Researcher: The target is an ester cyclase from Nocardiaceae: MADFSLTSLLHPTSLPSDSPRPPNDTTEHHFERVIMPNNPETEAVVRGYLAAAAKGDLEGIWKFYSDDIVYEDTCVHQVYHGLQETKDFYVKTMGGLDVHWEVDDIIATDEGFGVGGFMAGRHIHDLPGMPASNKTFKVACASMATVRDGKIVRNRDFWSNADLLSQLGFLH

The starting design is an 81-residue minibinder: DELEEVEREIEELDRSLGDFYKDYFELDKRIDRIAEEGGPELAEELREEKEQLYRERFEEIVREYAPLLRRRRRERRRRRR

Computed backbone of the complex, before any changes:
Amino acid sequence: MADFSLTSLLHPTSLPSDSPRPPNDTTEHHFERVIMPNNPETEAVVRGYLAAAAKGDLEGIWKFYSDDIVYEDTCVHQVYHGLQETKDFYVKTMGGLDVHWEVDDIIATDEGFGVGGFMAGRHIHDLPGMPASNKTFKVACASMATVRDGKIVRNRDFWSNADLLSQLGFLH
Amino acid sequence: DELEEVEREIEELDRSLGDFYKDYFELDKRIDRIAEEGGPELAEELREEKEQLYRERFEEIVREYAPLLRRRRRERRRRRR
Repeated sequence: MADFSLTSLLHPTSLPSDSPRPPNDTTEHHFERVIMPNNPETEAVVRGYLAAAAKGDLEGIWKFYSDDIVYEDTCVHQVYHGLQETKDFYVKTMGGLDVHWEVDDIIATDEGFGVGGFMAGRHIHDLPGMPASNKTFKVACASMATVRDGKIVRNRDFWSNADLLSQLGFLH
Repeated sequence: DELEEVEREIEELDRSLGDFYKDYFELDKRIDRIAEEGGPELAEELREEKEQLYRERFEEIVREYAPLLRRRRRERRRRRR
């Protein structure tokens, strides 16, 4: 399985080579292939999912998860299997941070989506070992997901644990 | 080499923090069952002990991050030369 880095998700796709342009009757298809529009069905899934998250609508979020979802938090090397484990993780972590995405980029294909931008929020509830600091944060983040039948079947989050802890005042 | 070693140490701290969260939430579930099964005073006492213990463990894990991040930054500069 290929590893995605945060850098590769946040950088523009490379444009075509220096190949000469074809004769004048050539359509713009050559350049349009480099700049592909998002798959509209998948884009609707990711935008609906992120909108539910921004409203704190947990029931709305769960509707986007498959029953056998695999949710990976790569920063702390944890993987959650199945809907119930994923819900438990989300409530007990993201809920204490009141997070939302500030989205820079969405790439949506027939098979899934990638999101790049920032997770921003406020540390409003006690987290394990971390009394609520009421501090705001904004950390660079990416997410990669596989979608099947309108539901997320795998999600991988990429972010910096050290950056978050520093912004919340827990690093010395 | 030194950069690989410091990056390995940071990865171990990340794993420790992940395990810390997992253990915390599992213990929460066990304490909730004790309260439901008629032991609310015991459950409250266990919650207080858990919070104290896990606050101490969190501090231990986090205290190691800052110097490792400084070492990593220093070693990355050396490798670029």

How does it sit?

Modeller: Every structure and binding effect here is predicted by computation, not measured. Along the binder's first helix, Glu11 and Arg15 rest against target His77, Asp19 hydrogen-bonds to target Gln78, and Phe20, Tyr21, Tyr24 and Phe25 gather around target Pro128. Binder Lys29 forms a salt bridge with target Asp88. The second helix lays Phe58, Val62, Tyr65 and Leu69 across a largely hydrophobic target patch that includes Met130, Ala162, Leu165, Phe170 and Leu171.

Researcher: Is R15N+Y24F expected to increase affinity?

Modeller: No change is expected, so the starting sequence remains the working design. Asn15 still meets target His77, and Phe24 meets target Pro128 without the hydroxyl. Elsewhere, polar links to target Gln78 and Asp88 disappear, while packing against Val76 and Ala162 is gained.

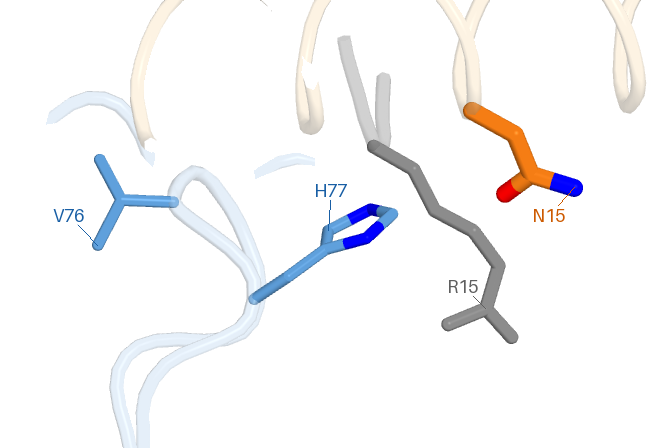
R15N beside target Val76 and His77, with the old side chain gray, the new one orange and target residues blue. In every panel, a dashed line is a polar contact in that particular model; a bond that most other predictions lack is treated as absent in the text.

Researcher: How does K22Q look for binding?

Modeller: Unremarkable, with predicted binding about the same, so it is not kept. Lysine and glutamine both only graze target Gln78, which suggests the charge here matters little.

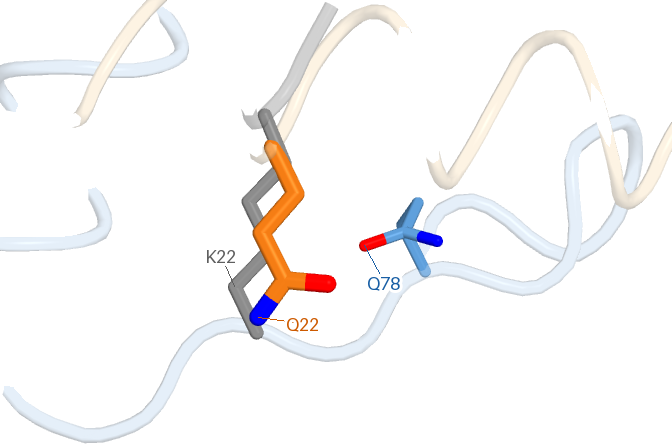
K22Q beside target Gln78.

Researcher: Suppose someone swaps in E11I. Would that be an upgrade?

Modeller: No, it is predicted to be a wash, and Glu11 stays. Isoleucine keeps little of glutamate's contact with target His77. A new hydrogen bond from the backbone of binder Gly18 to target Gln78 may compensate.

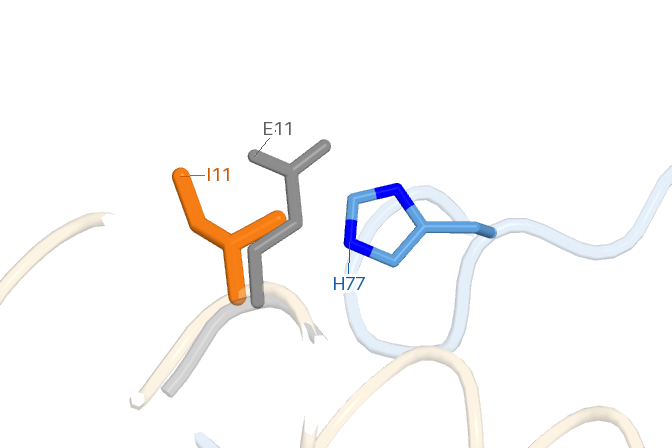
E11I beside target His77.

Researcher: Is V62L expected to increase affinity?

Modeller: No; a decrease is expected. Val62 on the second helix sits against target Leu171, whereas the leucine mutant cannot be placed reliably. Both side chains are hydrophobic, so the extra bulk or different shape is the likely trouble.

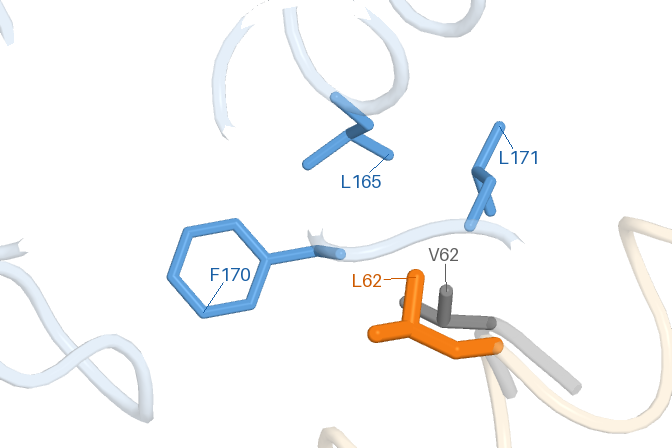
V62L with target Leu165, Phe170 and Leu171.

Researcher: How does E11D+A66D look?

Modeller: Promising: predicted binding improves, and this becomes the working design. The shorter Asp11 keeps the packing against target His77 and adds a hydrogen bond to it. On the second helix, Ala66 scarcely reaches target His172, but Asp66 contacts target Leu171 and His172 and hydrogen-bonds to the latter's backbone. The bond from binder Gly18 to target Gln78 also appears, while the salt bridge to target Asp88 goes. Either substitution could be responsible for the gain.

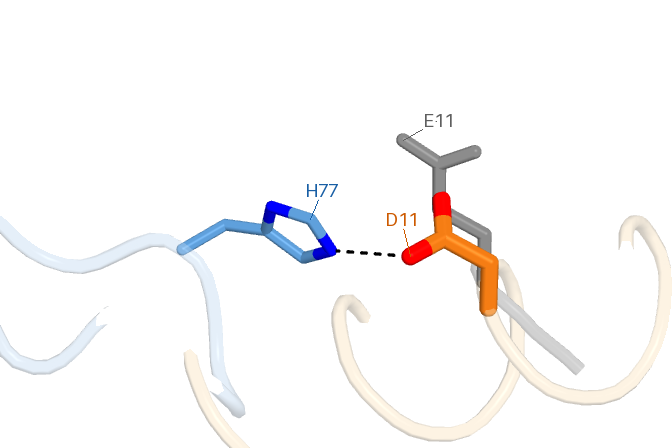
E11D beside target His77.

Researcher: Would swapping in Y24L be an upgrade?

Modeller: No, a predicted downgrade. Leucine still touches target Pro128, as tyrosine does, but binder Phe20 loses that proline and binder Tyr21 loses target Met130. Since phenylalanine is tolerated here in R15N+Y24F, a ring may help position its neighbours.

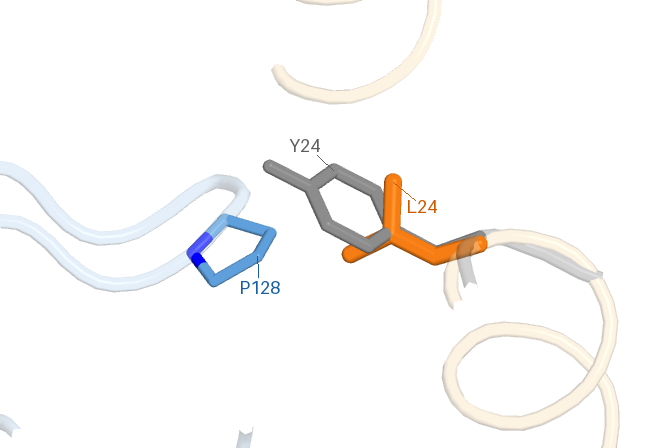
Y24L beside target Pro128, with the old binder laid onto the new pose.

Researcher: Is G18L+D19H expected to raise affinity?

Modeller: No; it is expected to fall. In the working design, Gly18 bonds through its backbone to target Gln78, which binder Asp19 only brushes. The mutant has no dependable pose. Leucine may crowd that close backbone approach, though the histidine could also contribute.

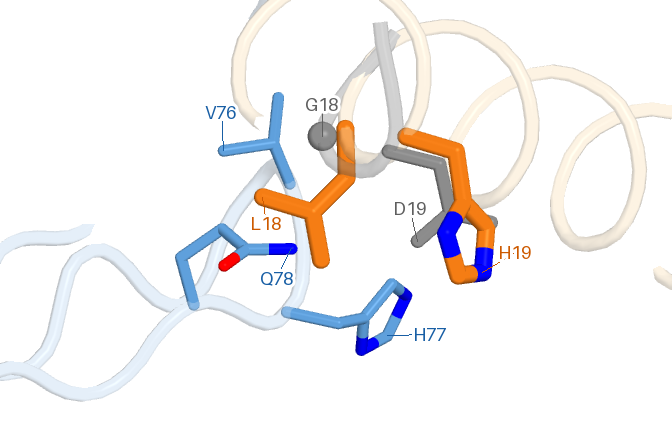
G18L+D19H laid onto the earlier design's pose, with target Val76, His77 and Gln78.

Researcher: How does Y54F+Y65W look for binding?

Modeller: Poor; modelled binding deteriorates. Binder position 54 hardly meets target Gly129 with either ring. Tyr65 contacts target Leu171, and the larger tryptophan adds target Asn161, Ala162 and Leu165, while binder Arg55 loses target Pro131. The contacts don't clearly explain the decline, but touching more of the target is no guarantee of a better fit.

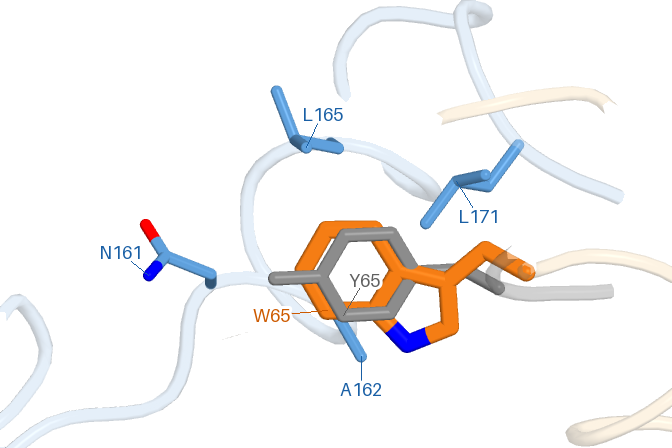
Y65W with target Asn161, Ala162, Leu165 and Leu171.

Researcher: Suppose someone swaps in V62A. An upgrade?

Modeller: Yes, a predicted upgrade, and it joins the working design. Valine presses against target Leu171, while alanine only skims target Phe170 and Leu171. Given leucine's result, I infer that space is tight and a small residue lets the helix settle. Alanine also favors helices more than valine does.

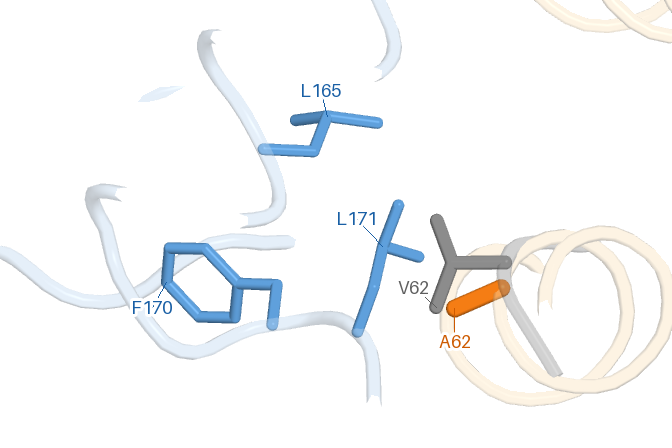
V62A with target Leu165, Phe170 and Leu171.

Researcher: Is F20P+F58Y expected to increase affinity?

Modeller: No; a large decrease is expected, with no trustworthy placement. Binder Phe20 normally covers target Pro128, and Phe58 nestles among target Gly129, Met130, Leu165 and Phe170. Proline may disrupt the first helix, and tyrosine may push a hydroxyl into a greasy site, but their effects can't be separated.

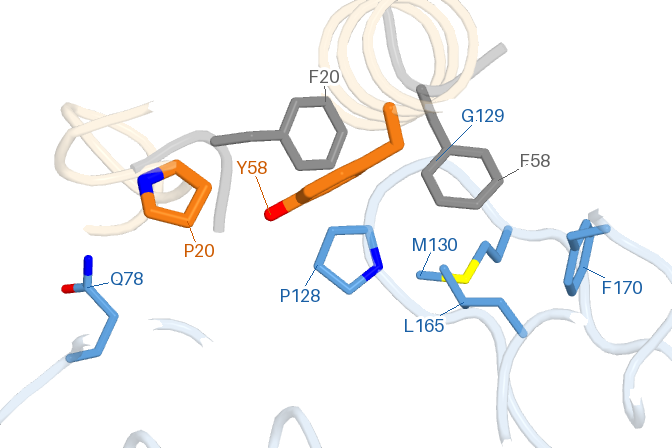
F20P+F58Y laid onto the earlier design's pose, with target Gln78, Pro128, Gly129, Met130, Leu165 and Phe170.

Researcher: How does Y24W+Y65V look?

Modeller: Very poor; predicted binding deteriorates sharply, and the pose is uncertain. In the working design, Tyr24 lies against target Pro128, while Tyr65 hydrogen-bonds to target Asn161 and contacts Ala162 and Leu171. Valine lacks that reach and hydroxyl, and tryptophan may be too bulky beside the proline. Either could account for the drop.

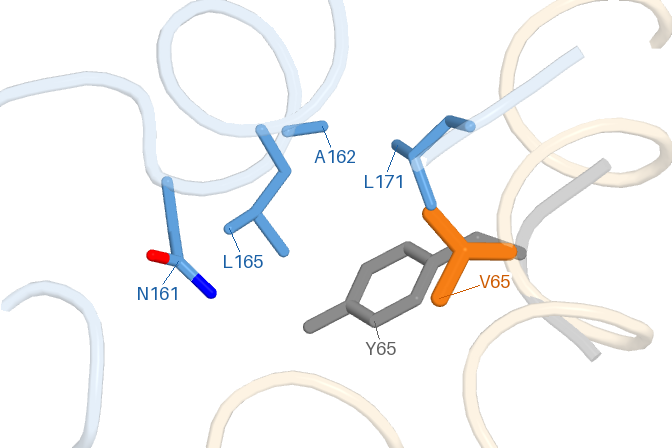
Y65V laid onto the earlier design's pose, with target Asn161, Ala162, Leu165 and Leu171.

Researcher: Would R74E be an upgrade?

Modeller: No, more of a wash in the prediction, so Arg74 stays. Neither residue at this second-helix position makes lasting contact with the target, which probably explains why reversing the charge does so little.

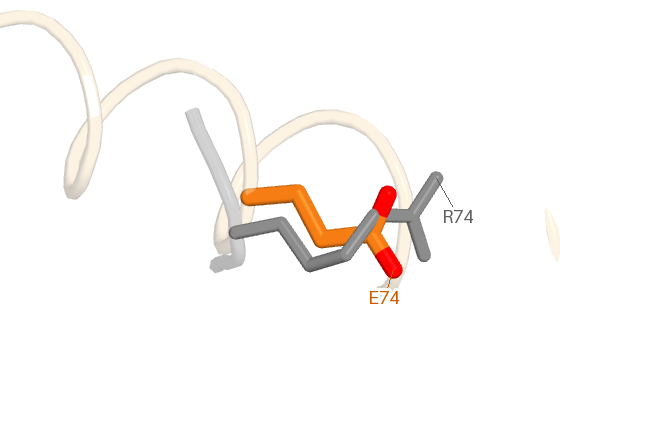
R74E, with no target residue close enough to be drawn.

Researcher: Is D14E+Y24L expected to increase affinity?

Modeller: No; a steep decrease is expected, and the binder has no reliable placement. Its Asp14 lies just within reach of target Cys75, Val76, His77 and Asn161, so the longer glutamate may crowd them. Y24L removes a ring from target Pro128 and is already unfavorable alone in an earlier design, so the share due to D14E is unclear.

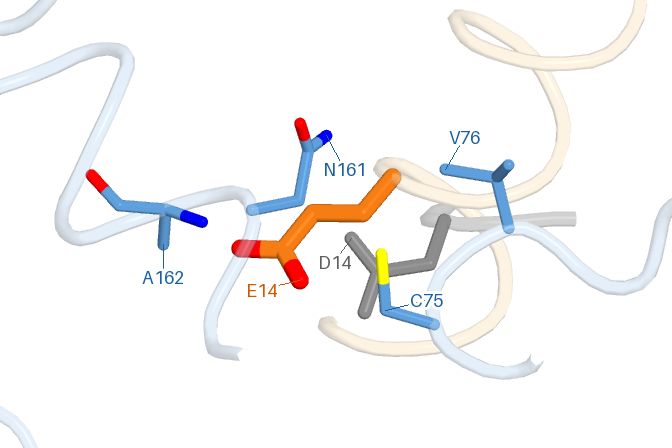
D14E laid onto the earlier design's pose, with target Cys75, Val76, Asn161 and Ala162.

Researcher: How does L17R+F58L look for binding?

Modeller: Very poor; computed binding is far weaker, with no convincing pose. Binder Leu17 lightly touches target Asn161 and Leu165, so arginine would bring a charge toward a mostly nonpolar surface. F58L removes the ring seated among target Gly129, Met130, Leu165 and Phe170. Both are plausible causes.

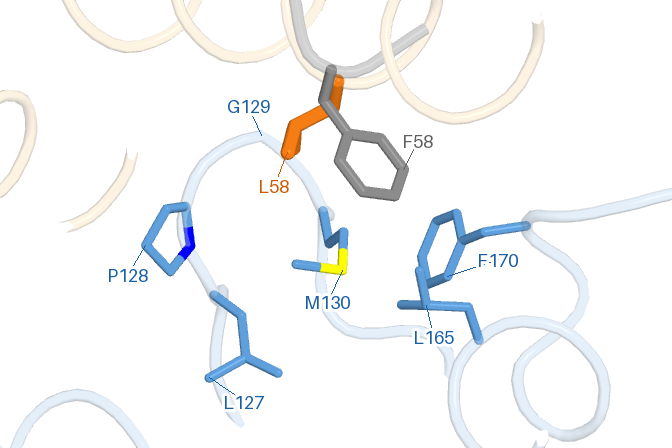
F58L laid onto the earlier design's pose, with target Leu127, Pro128, Gly129, Met130, Leu165 and Phe170.

Researcher: Suppose someone swaps in L17F+Y21L. Would that be an upgrade?

Modeller: Yes, a large predicted upgrade, and both enter the working design. Where Leu17 makes only glancing contact, Phe17 fits against target Val76, Met130 and Asn161. Binder Tyr21 covers target Val76, Pro128 and Met130, while Leu21 keeps only the proline. The new ring thus takes over surface the old one vacates, perhaps fitting it better, though the credit belongs to the pair.

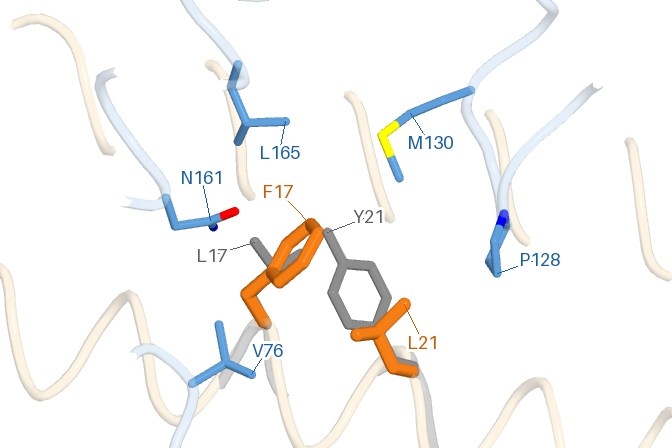
L17F+Y21L with target Val76, Pro128, Met130, Asn161 and Leu165.

Researcher: Is L21D+A62G expected to increase affinity?

Modeller: No; a large decrease is expected. Leu21's packing against target Pro128 gives way to a charged aspartate that only grazes target Thr93 and Pro128. Gly62 loses alanine's faint contact with target Phe170 and may loosen the helix. Despite some new contacts elsewhere, binder Phe17 loses target Val76, and binder Asp28 loses its salt bridge to target Lys92. Neither substitution can be singled out.

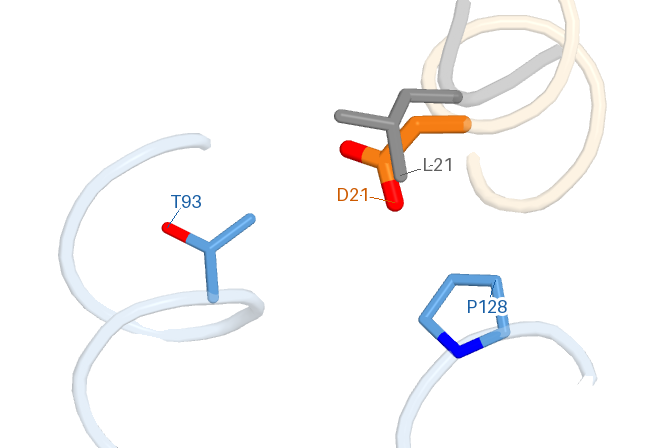
L21D with target Thr93 and Pro128.

Researcher: Which design is best overall?

Modeller: The one carrying E11D+L17F+Y21L+V62A+A66D, which has a confidently modelled interface and is predicted to bind far better than the start: DELEEVEREIDELDRSFGDFLKDYFELDKRIDRIAEEGGPELAEELREEKEQLYRERFEEIAREYDPLLRRRRRERRRRRR

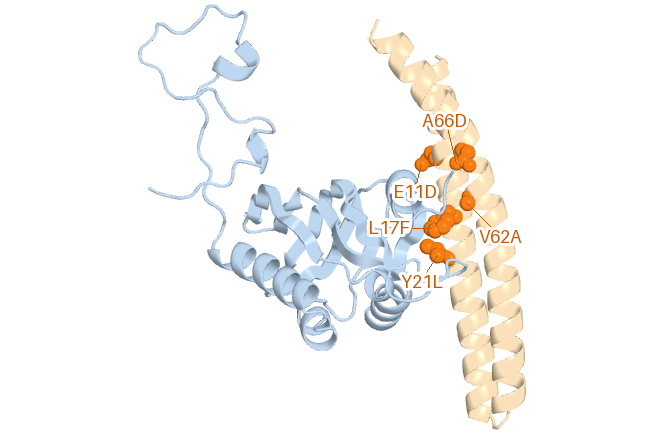
The final complex, with the target pale blue, the binder pale orange and side chains that differ from the start as orange spheres.

Researcher: What does this target want from a binder?

Modeller: The predictions favor a hydrophobic centre with well-placed rings: binder Phe17 against target Val76, Met130 and Asn161, and binder Phe58 against target Met130, Leu165 and Phe170. Binder Phe20, Leu21, Tyr24 and Phe25 surround target Pro128, with an aromatic preferred to leucine at 24. On the second helix, the predictions favor a small alanine at 62 and retain Tyr65, which both packs and hydrogen-bonds.

Around that centre, the favored design has hydrogen bonds from Asp11 to target His77, from the Gly18 backbone to target Gln78, and from Asp66 to the backbone of target His172, plus a salt bridge from Asp28 to target Lys92.

The clearest things to avoid are leucine at binder positions 24 and 62. Paired substitutions argue, less certainly, against charge at 17 or 21, extra bulk at 14 or 18, proline at 20, glycine at 62, and replacing Phe58 or Tyr65.